# Designing a minibinder against a bacterial acetyltransferase

The binder covered a surface of the acetyltransferase running from its N-terminal helix, across a stretch rich in lysine and arginine, to loops bearing aromatic and aliphatic side chains.

Target sequence: MQKQLYVLKNLFRVMTERLRSHYFSIQGVRMSSKCLVGKGVKIERPWNVKLGRRCILQPLVWLNICDDSGRLGIGEYTFIGRMTAIEVVKSVNIGKNCLISPGVYITDHNHSTGTGEPIFRQPCKSAPVEIGDDVWIGANSVILPGVTIGNGAVVAAGAVVNKDVPSLAIVGGVPASIIRYRK

Starting binder, 71 residues: MSEDDLFDDFEDPEDLEFMARIASMFIAMQYGGDEEIIEDSPERMPDGSVLVVTDKGNVYVLTRFLELYKL

Predicted complex (target, then binder):
């Protein structure tokens, strides 16, 4: 009895995740087949978002296209962990086969912080973020504007990445630095 | 976009590798991250789950509902 109820509940959850992916496709997301979209996912300006085949967006992921010209692309077979936020003014691209852990923050913009004016009145500066294929981004890490992360790189949990990460590099820390390379 | 199957249980050939990658991430998050899945160990079970073996000798199962269990 308990096992049958457990299986039925989880089948229903997966069904709702399929239905939710269709809902976002109707709202304009360029979505390939077999995507799963978790409960509470928010997608702003969905017509500027492209998702490859078999992408998984876990619950409470926020894809926030902040400007009409912003573009977000996510390649096939990429997993976006719960509560991860991606904020886009210009462009963010994530390749295929990526593992984005929970609680990651990716942004392509920041406010300027010059003196002489309050920060909130200063314009945002933006620079594209490019994340390659087969990248693993650890939990609660931050990817800052203008960063390129090469194919096969690994970002350790809790890292703040403010510089490009070479292909196959393993980086960590605040700010992130190269620990070693994958073999 | 409209070809999704409500009863999809990760049957495509590429899904085995995808599930194994997700398992690797969940193992690192839940059990400390000092073990790696042996390259040829991932095996699809009849119920749609994926069994993996690590270089520390541990065996894990990632269910088709994306829940990780250590055996």

All structures and outcomes described here came from computation rather than experiment. Every edit was made in the binder, on the current lead (the best design so far, initially the starting one).

## The first helix and its flanks

Trial 1 changed aspartate 5 to valine, glutamate 14 to isoleucine and tyrosine 69 to histidine, and was flagged for a large predicted affinity loss. Binder Glu14 had rested against target Tyr77, while Asp5 and Tyr69 had hydrogen-bonded to target Arg18 and Tyr6, respectively. The variant could not be placed reliably, leaving the cause unresolved.

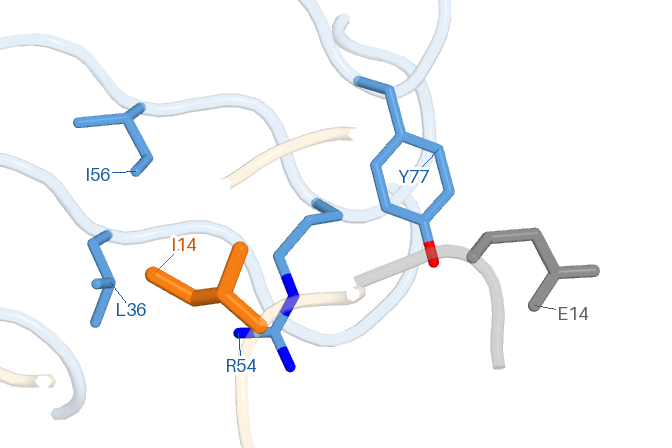
Glutamate 14 to isoleucine, overlaid on the earlier pose near target Arg54 and Tyr77, with the old side chain gray, the new orange and target residues blue. Dashes in these pictures mark polar contacts in a single prediction; the discussion ignores those that don't recur across predictions.

After trial 2 changed glutamate 14 to serine, phenylalanine 18 to threonine and arginine 64 to aspartate, the interface was plausibly far less stable. No dependable pose emerged. Binder Phe18 had lain against target Arg54, Ile56 and Tyr77 through Phe79, a patch probably too broad for threonine to cover.

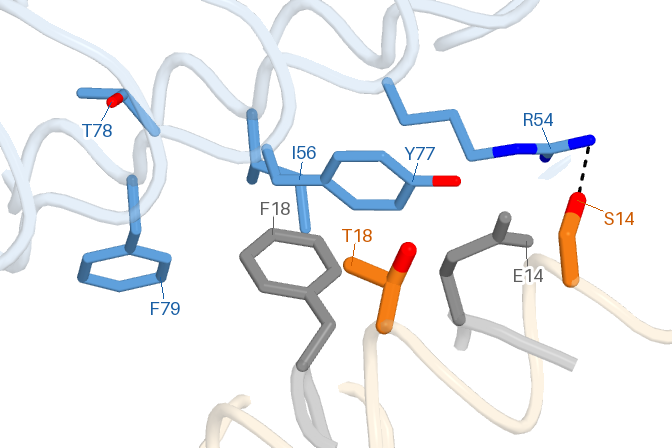
Phenylalanine 18 to threonine and glutamate 14 to serine, beside target Ile56, Tyr77 and Phe79.

In trial 3, serine 2 to glycine, leucine 6 to lysine, phenylalanine 10 to arginine and glutamate 14 to arginine made for a worse predicted binder. The new Lys6 left target Met15 and Arg18, and Arg10 left target Arg54. Binder Arg14 paired with target Glu76 but approached Arg53. Added positive charge may have suited this basic surface poorly.

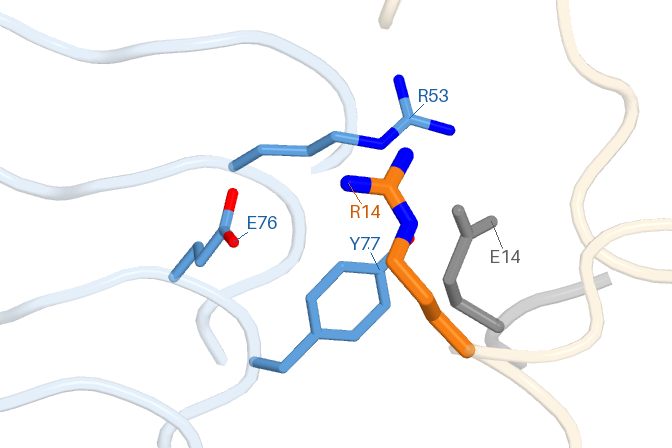
Glutamate 14 to arginine, with target Arg53, Glu76 and Tyr77.

Trial 4 combined aspartate 4 to alanine, aspartate 15 to asparagine, leucine 66 to tyrosine and glutamate 67 to alanine, and predicted affinity fell. Neutral Asn15 gave up the salt bridge to target Arg54, and Ala67 could not hydrogen-bond to target Tyr6; either loss may have mattered. Binder Tyr66 stayed against target Ile56.

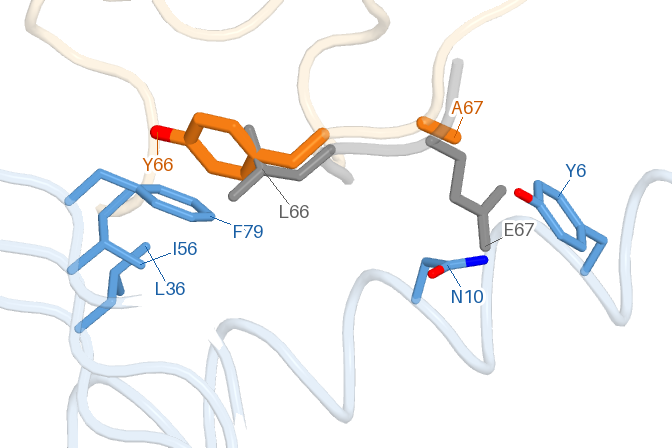
Leucine 66 to tyrosine and glutamate 67 to alanine, near target Tyr6 and Ile56.

## The N-terminal loop and the strands

Trial 5 changed aspartate 8 to glycine, glutamate 11 to aspartate and glycine 33 to alanine, leaving a plausibly more stable interface. Position 8 surrendered salt bridges to target Arg18, Lys34 and Arg54, while the other edited positions made no lasting contact. However, binder Leu6 gained target Val14, and Phe7 gained Leu11 and Val14. Glycine's flexibility may have let the loop settle onto this nonpolar patch, although no edit was tested alone. All three entered the current lead.

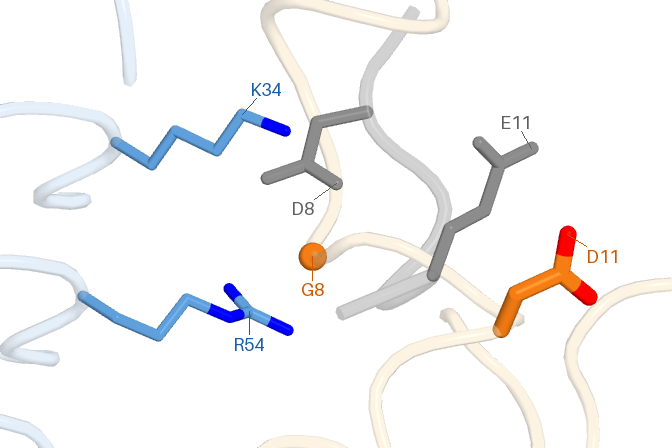
Aspartate 8 to glycine and glutamate 11 to aspartate near target Lys34 and Arg54, with the old binder overlaid on the new pose.

Trial 6, with aspartate 4 to proline, leucine 6 to methionine, phenylalanine 7 to tryptophan and phenylalanine 18 to tyrosine, gave a much worse predicted binder. The new Tyr18 hydrogen-bonded to the target backbone at Arg54 and Thr78. The loop, however, lost its backbone bonds to target Lys34 and some contact with Leu11 and Arg18, suggesting that hydrophobicity alone did not ensure a fit.

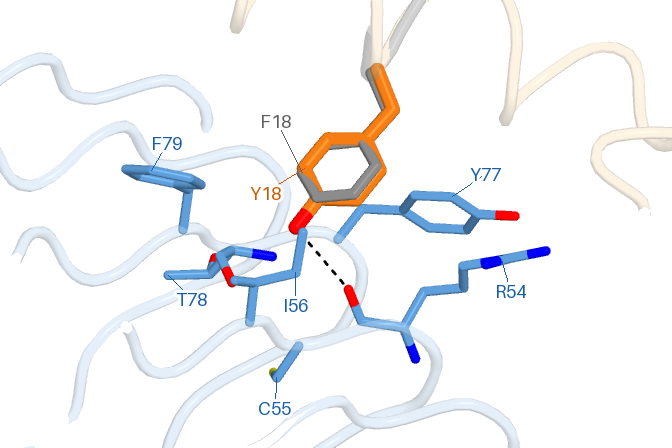
Phenylalanine 18 to tyrosine, among target Arg54, Ile56, Tyr77 and Thr78.

Trial 7 changed glutamate 17 to lysine, isoleucine 37 to valine, threonine 63 to asparagine and glutamate 67 to aspartate, and registered a possible affinity gain. Binder Asn63, in strand 3, added a hydrogen bond to target Tyr6, and the shorter Asp67, in strand 4, preserved the existing one. The added bond may explain the gain, since Lys17 and Val37 had no steady target partner. All four edits were carried forward.

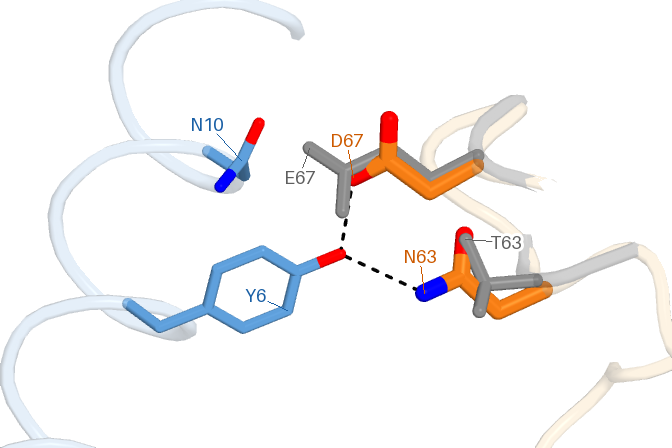
Glutamate 67 to aspartate and threonine 63 to asparagine, beside target Tyr6 and Asn10.

With leucine 6 to glutamate, phenylalanine 7 to tyrosine, aspartate 9 to glutamate and methionine 19 to leucine in trial 8, the modelled interface was much less stable. Binder positions 6 and 7 both detached from the target helix, whose nonpolar face presumably disfavored a carboxylate. New contacts from binder Phe10 to target Arg54 and Ile56 apparently did not compensate.

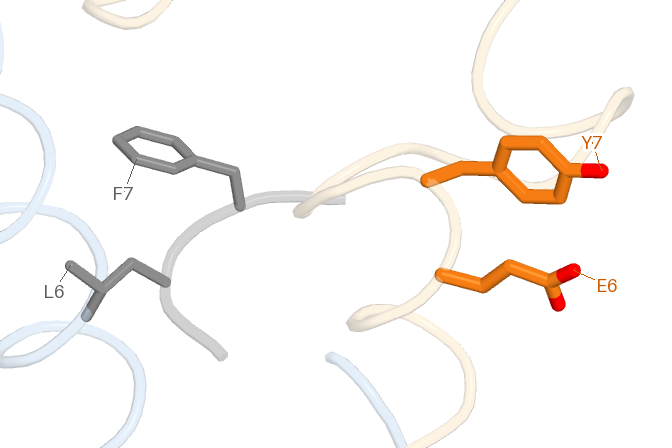
Leucine 6 to glutamate and phenylalanine 7 to tyrosine, with the old binder overlaid on the new pose and no target residue near enough to draw.

In trial 9, aspartate 4 to glutamate, phenylalanine 7 to tyrosine, asparagine 63 to isoleucine and aspartate 67 to glutamine made for a far poorer predicted binder. Its placement was too uncertain to reveal contacts. Isoleucine's side chain could not have reproduced the hydrogen bond to target Tyr6, but the other edits may also have contributed.

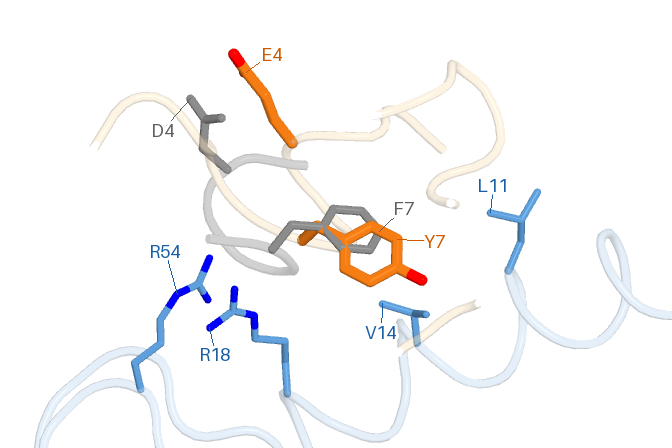
Phenylalanine 7 to tyrosine and aspartate 4 to glutamate, near target Leu11, Val14 and Arg18.

Trial 10 changed leucine 6 to histidine, glutamate 14 to glutamine and phenylalanine 26 to leucine, and predicted affinity dropped sharply. Binder Gln14 remained against target Tyr77, but the more polar His6 abandoned target Val14, Met15 and Arg18, and the smaller Leu26 lost target Phe79. Two separate nonpolar anchors thus appeared to weaken together.

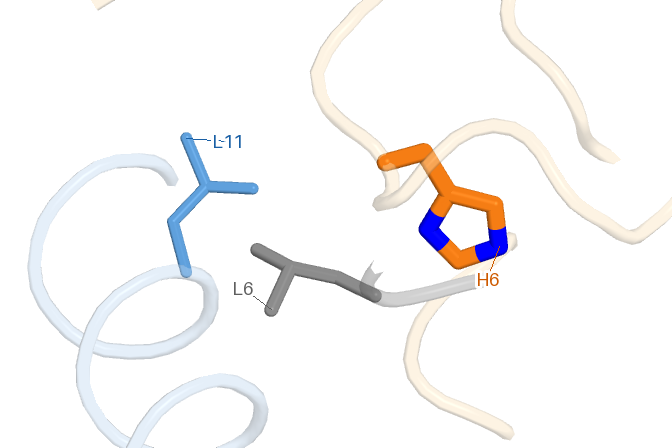
Leucine 6 to histidine near target Leu11, with the old binder overlaid on the new pose.

## The length of the first helix and the binder's loops

The interface was plausibly much less stable after trial 11 changed aspartate 15 to glutamate, methionine 25 to isoleucine, alanine 28 to methionine and arginine 64 to histidine. Binder Glu15 kept the salt bridge to target Arg54, and Met28 still met target Trp136. Binder Ile25 retained target Phe79 and Ser101 but lost Leu99 and Trp136, perhaps lacking methionine's flexible reach.

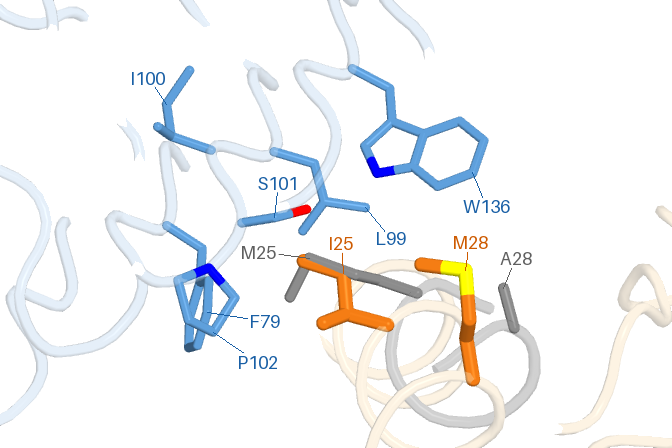
Methionine 25 to isoleucine and alanine 28 to methionine, against target Phe79, Leu99 and Trp136.

Trial 12, with phenylalanine 7 to glutamate, serine 24 to tyrosine and phenylalanine 65 to tyrosine, produced a markedly worse predicted binder. The new Tyr24 leaned on target Trp136, but Glu7 left the target helix, and Tyr65 exchanged target Tyr6, Val7 and Leu11 for Val14. Both phenylalanines had touched Leu11, which probably favored nonpolar partners.

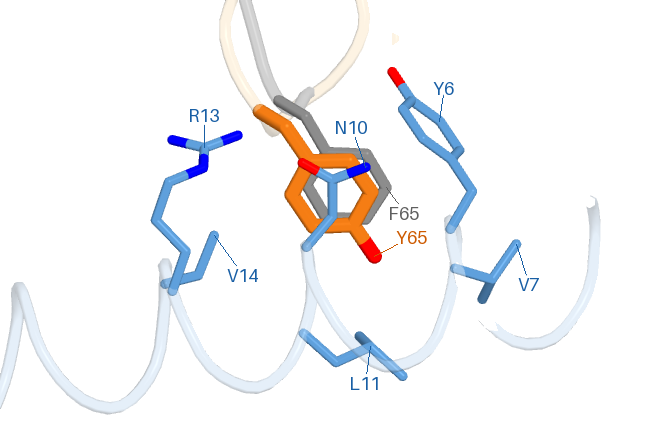
Phenylalanine 65 to tyrosine, along target Tyr6, Val7, Asn10, Leu11 and Val14.

Trial 13 changed aspartate 4 to serine, phenylalanine 7 to threonine and arginine 21 to lysine, and signalled a large possible affinity loss. Binder Lys21 traded a hydrogen bond to target Asn97 for a salt bridge to Asp134. The small Thr7 held only target Leu11, and neighboring binder Leu6 came away, suggesting that the two loop residues seated as a pair.

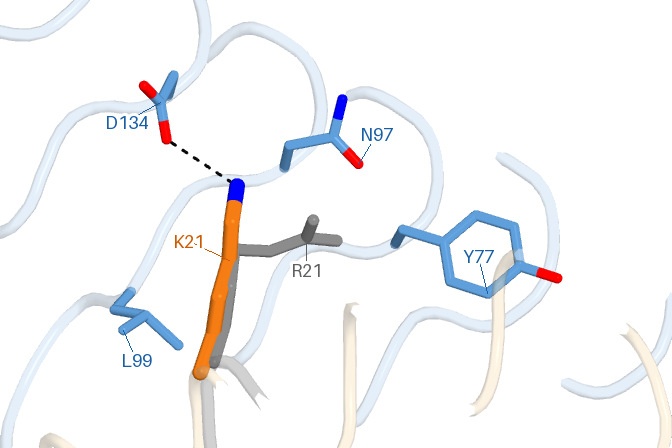
Arginine 21 to lysine, with target Asn97, Leu99 and Asp134.

Trial 14 brought aspartate 4 to glycine, arginine 21 to lysine, isoleucine 22 to lysine and alanine 28 to leucine, and a far less stable modelled interface. No trustworthy pose was found. Binder Ile22 had lain against target Phe79, where burying a lysine charge would plausibly have been costly.

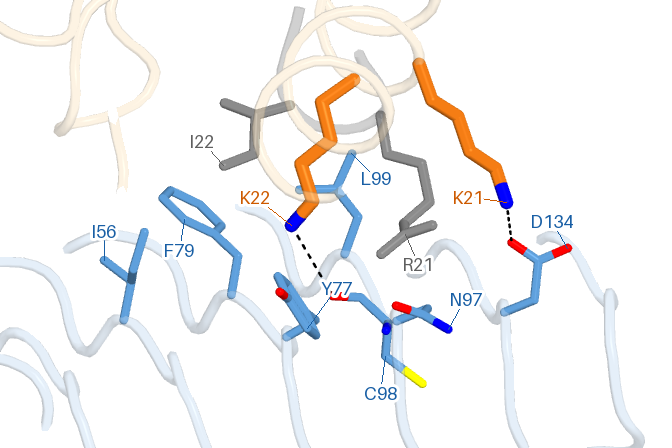
Isoleucine 22 to lysine and arginine 21 to lysine, near target Phe79, Asn97 and Leu99.

In trial 15, phenylalanine 7 to aspartate, glycine 8 to aspartate, asparagine 63 to threonine and aspartate 67 to glutamate made for a much weaker predicted binder. The last three restored starting residues. Binder Asp8 touched target Lys34 and Glu67 still bonded to target Tyr6, but Thr63 did not. Binder Asp7 disengaged and Leu6 lost target Met15 and Arg18, again implicating the loop's nonpolar contacts.

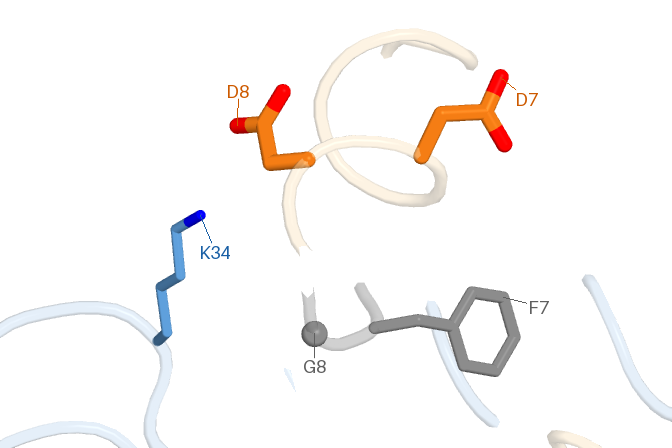
Phenylalanine 7 to aspartate and glycine 8 to aspartate near target Lys34, with the old binder overlaid on the new pose.

## The interface as a whole

The best design came from trial 7 and also carried the edits of trial 5. Its predicted binding was far better than the start's, with a confidently modelled interface.

Final sequence: MSEDDLFGDFDDPEDLKFMARIASMFIAMQYGADEEVIEDSPERMPDGSVLVVTDKGNVYVLNRFLDLYKL

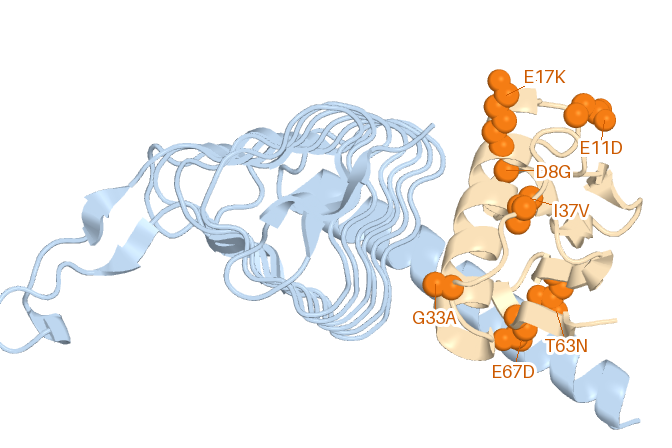
The final complex, with the target pale blue, the binder pale orange and side chains differing from the start as orange spheres.

Because edits always came in groups, preferences at single positions remained inferences. On the target helix, the predictions favored nonpolar binder residues: Leu6, Phe7 and Phe65, covering target Leu11, Val14 and Met15, with a flexible Gly8 nearby. Across the target loops, they favored binder Phe18 against Ile56 and Tyr77, Ile22 and Phe26 against Phe79, and a long Met25 reaching Leu99 and Trp136.

The favored polar contacts joined binder Asp15 to target Arg54, Arg21 to target Asn97, and Asn63, Asp67 and Tyr69 to target Tyr6. The predictions argued against charging or shrinking the nonpolar anchors, against replacing Leu6 or Phe7 even with similar residues, and against preserving salt bridges at the expense of the loop's fit on the target helix.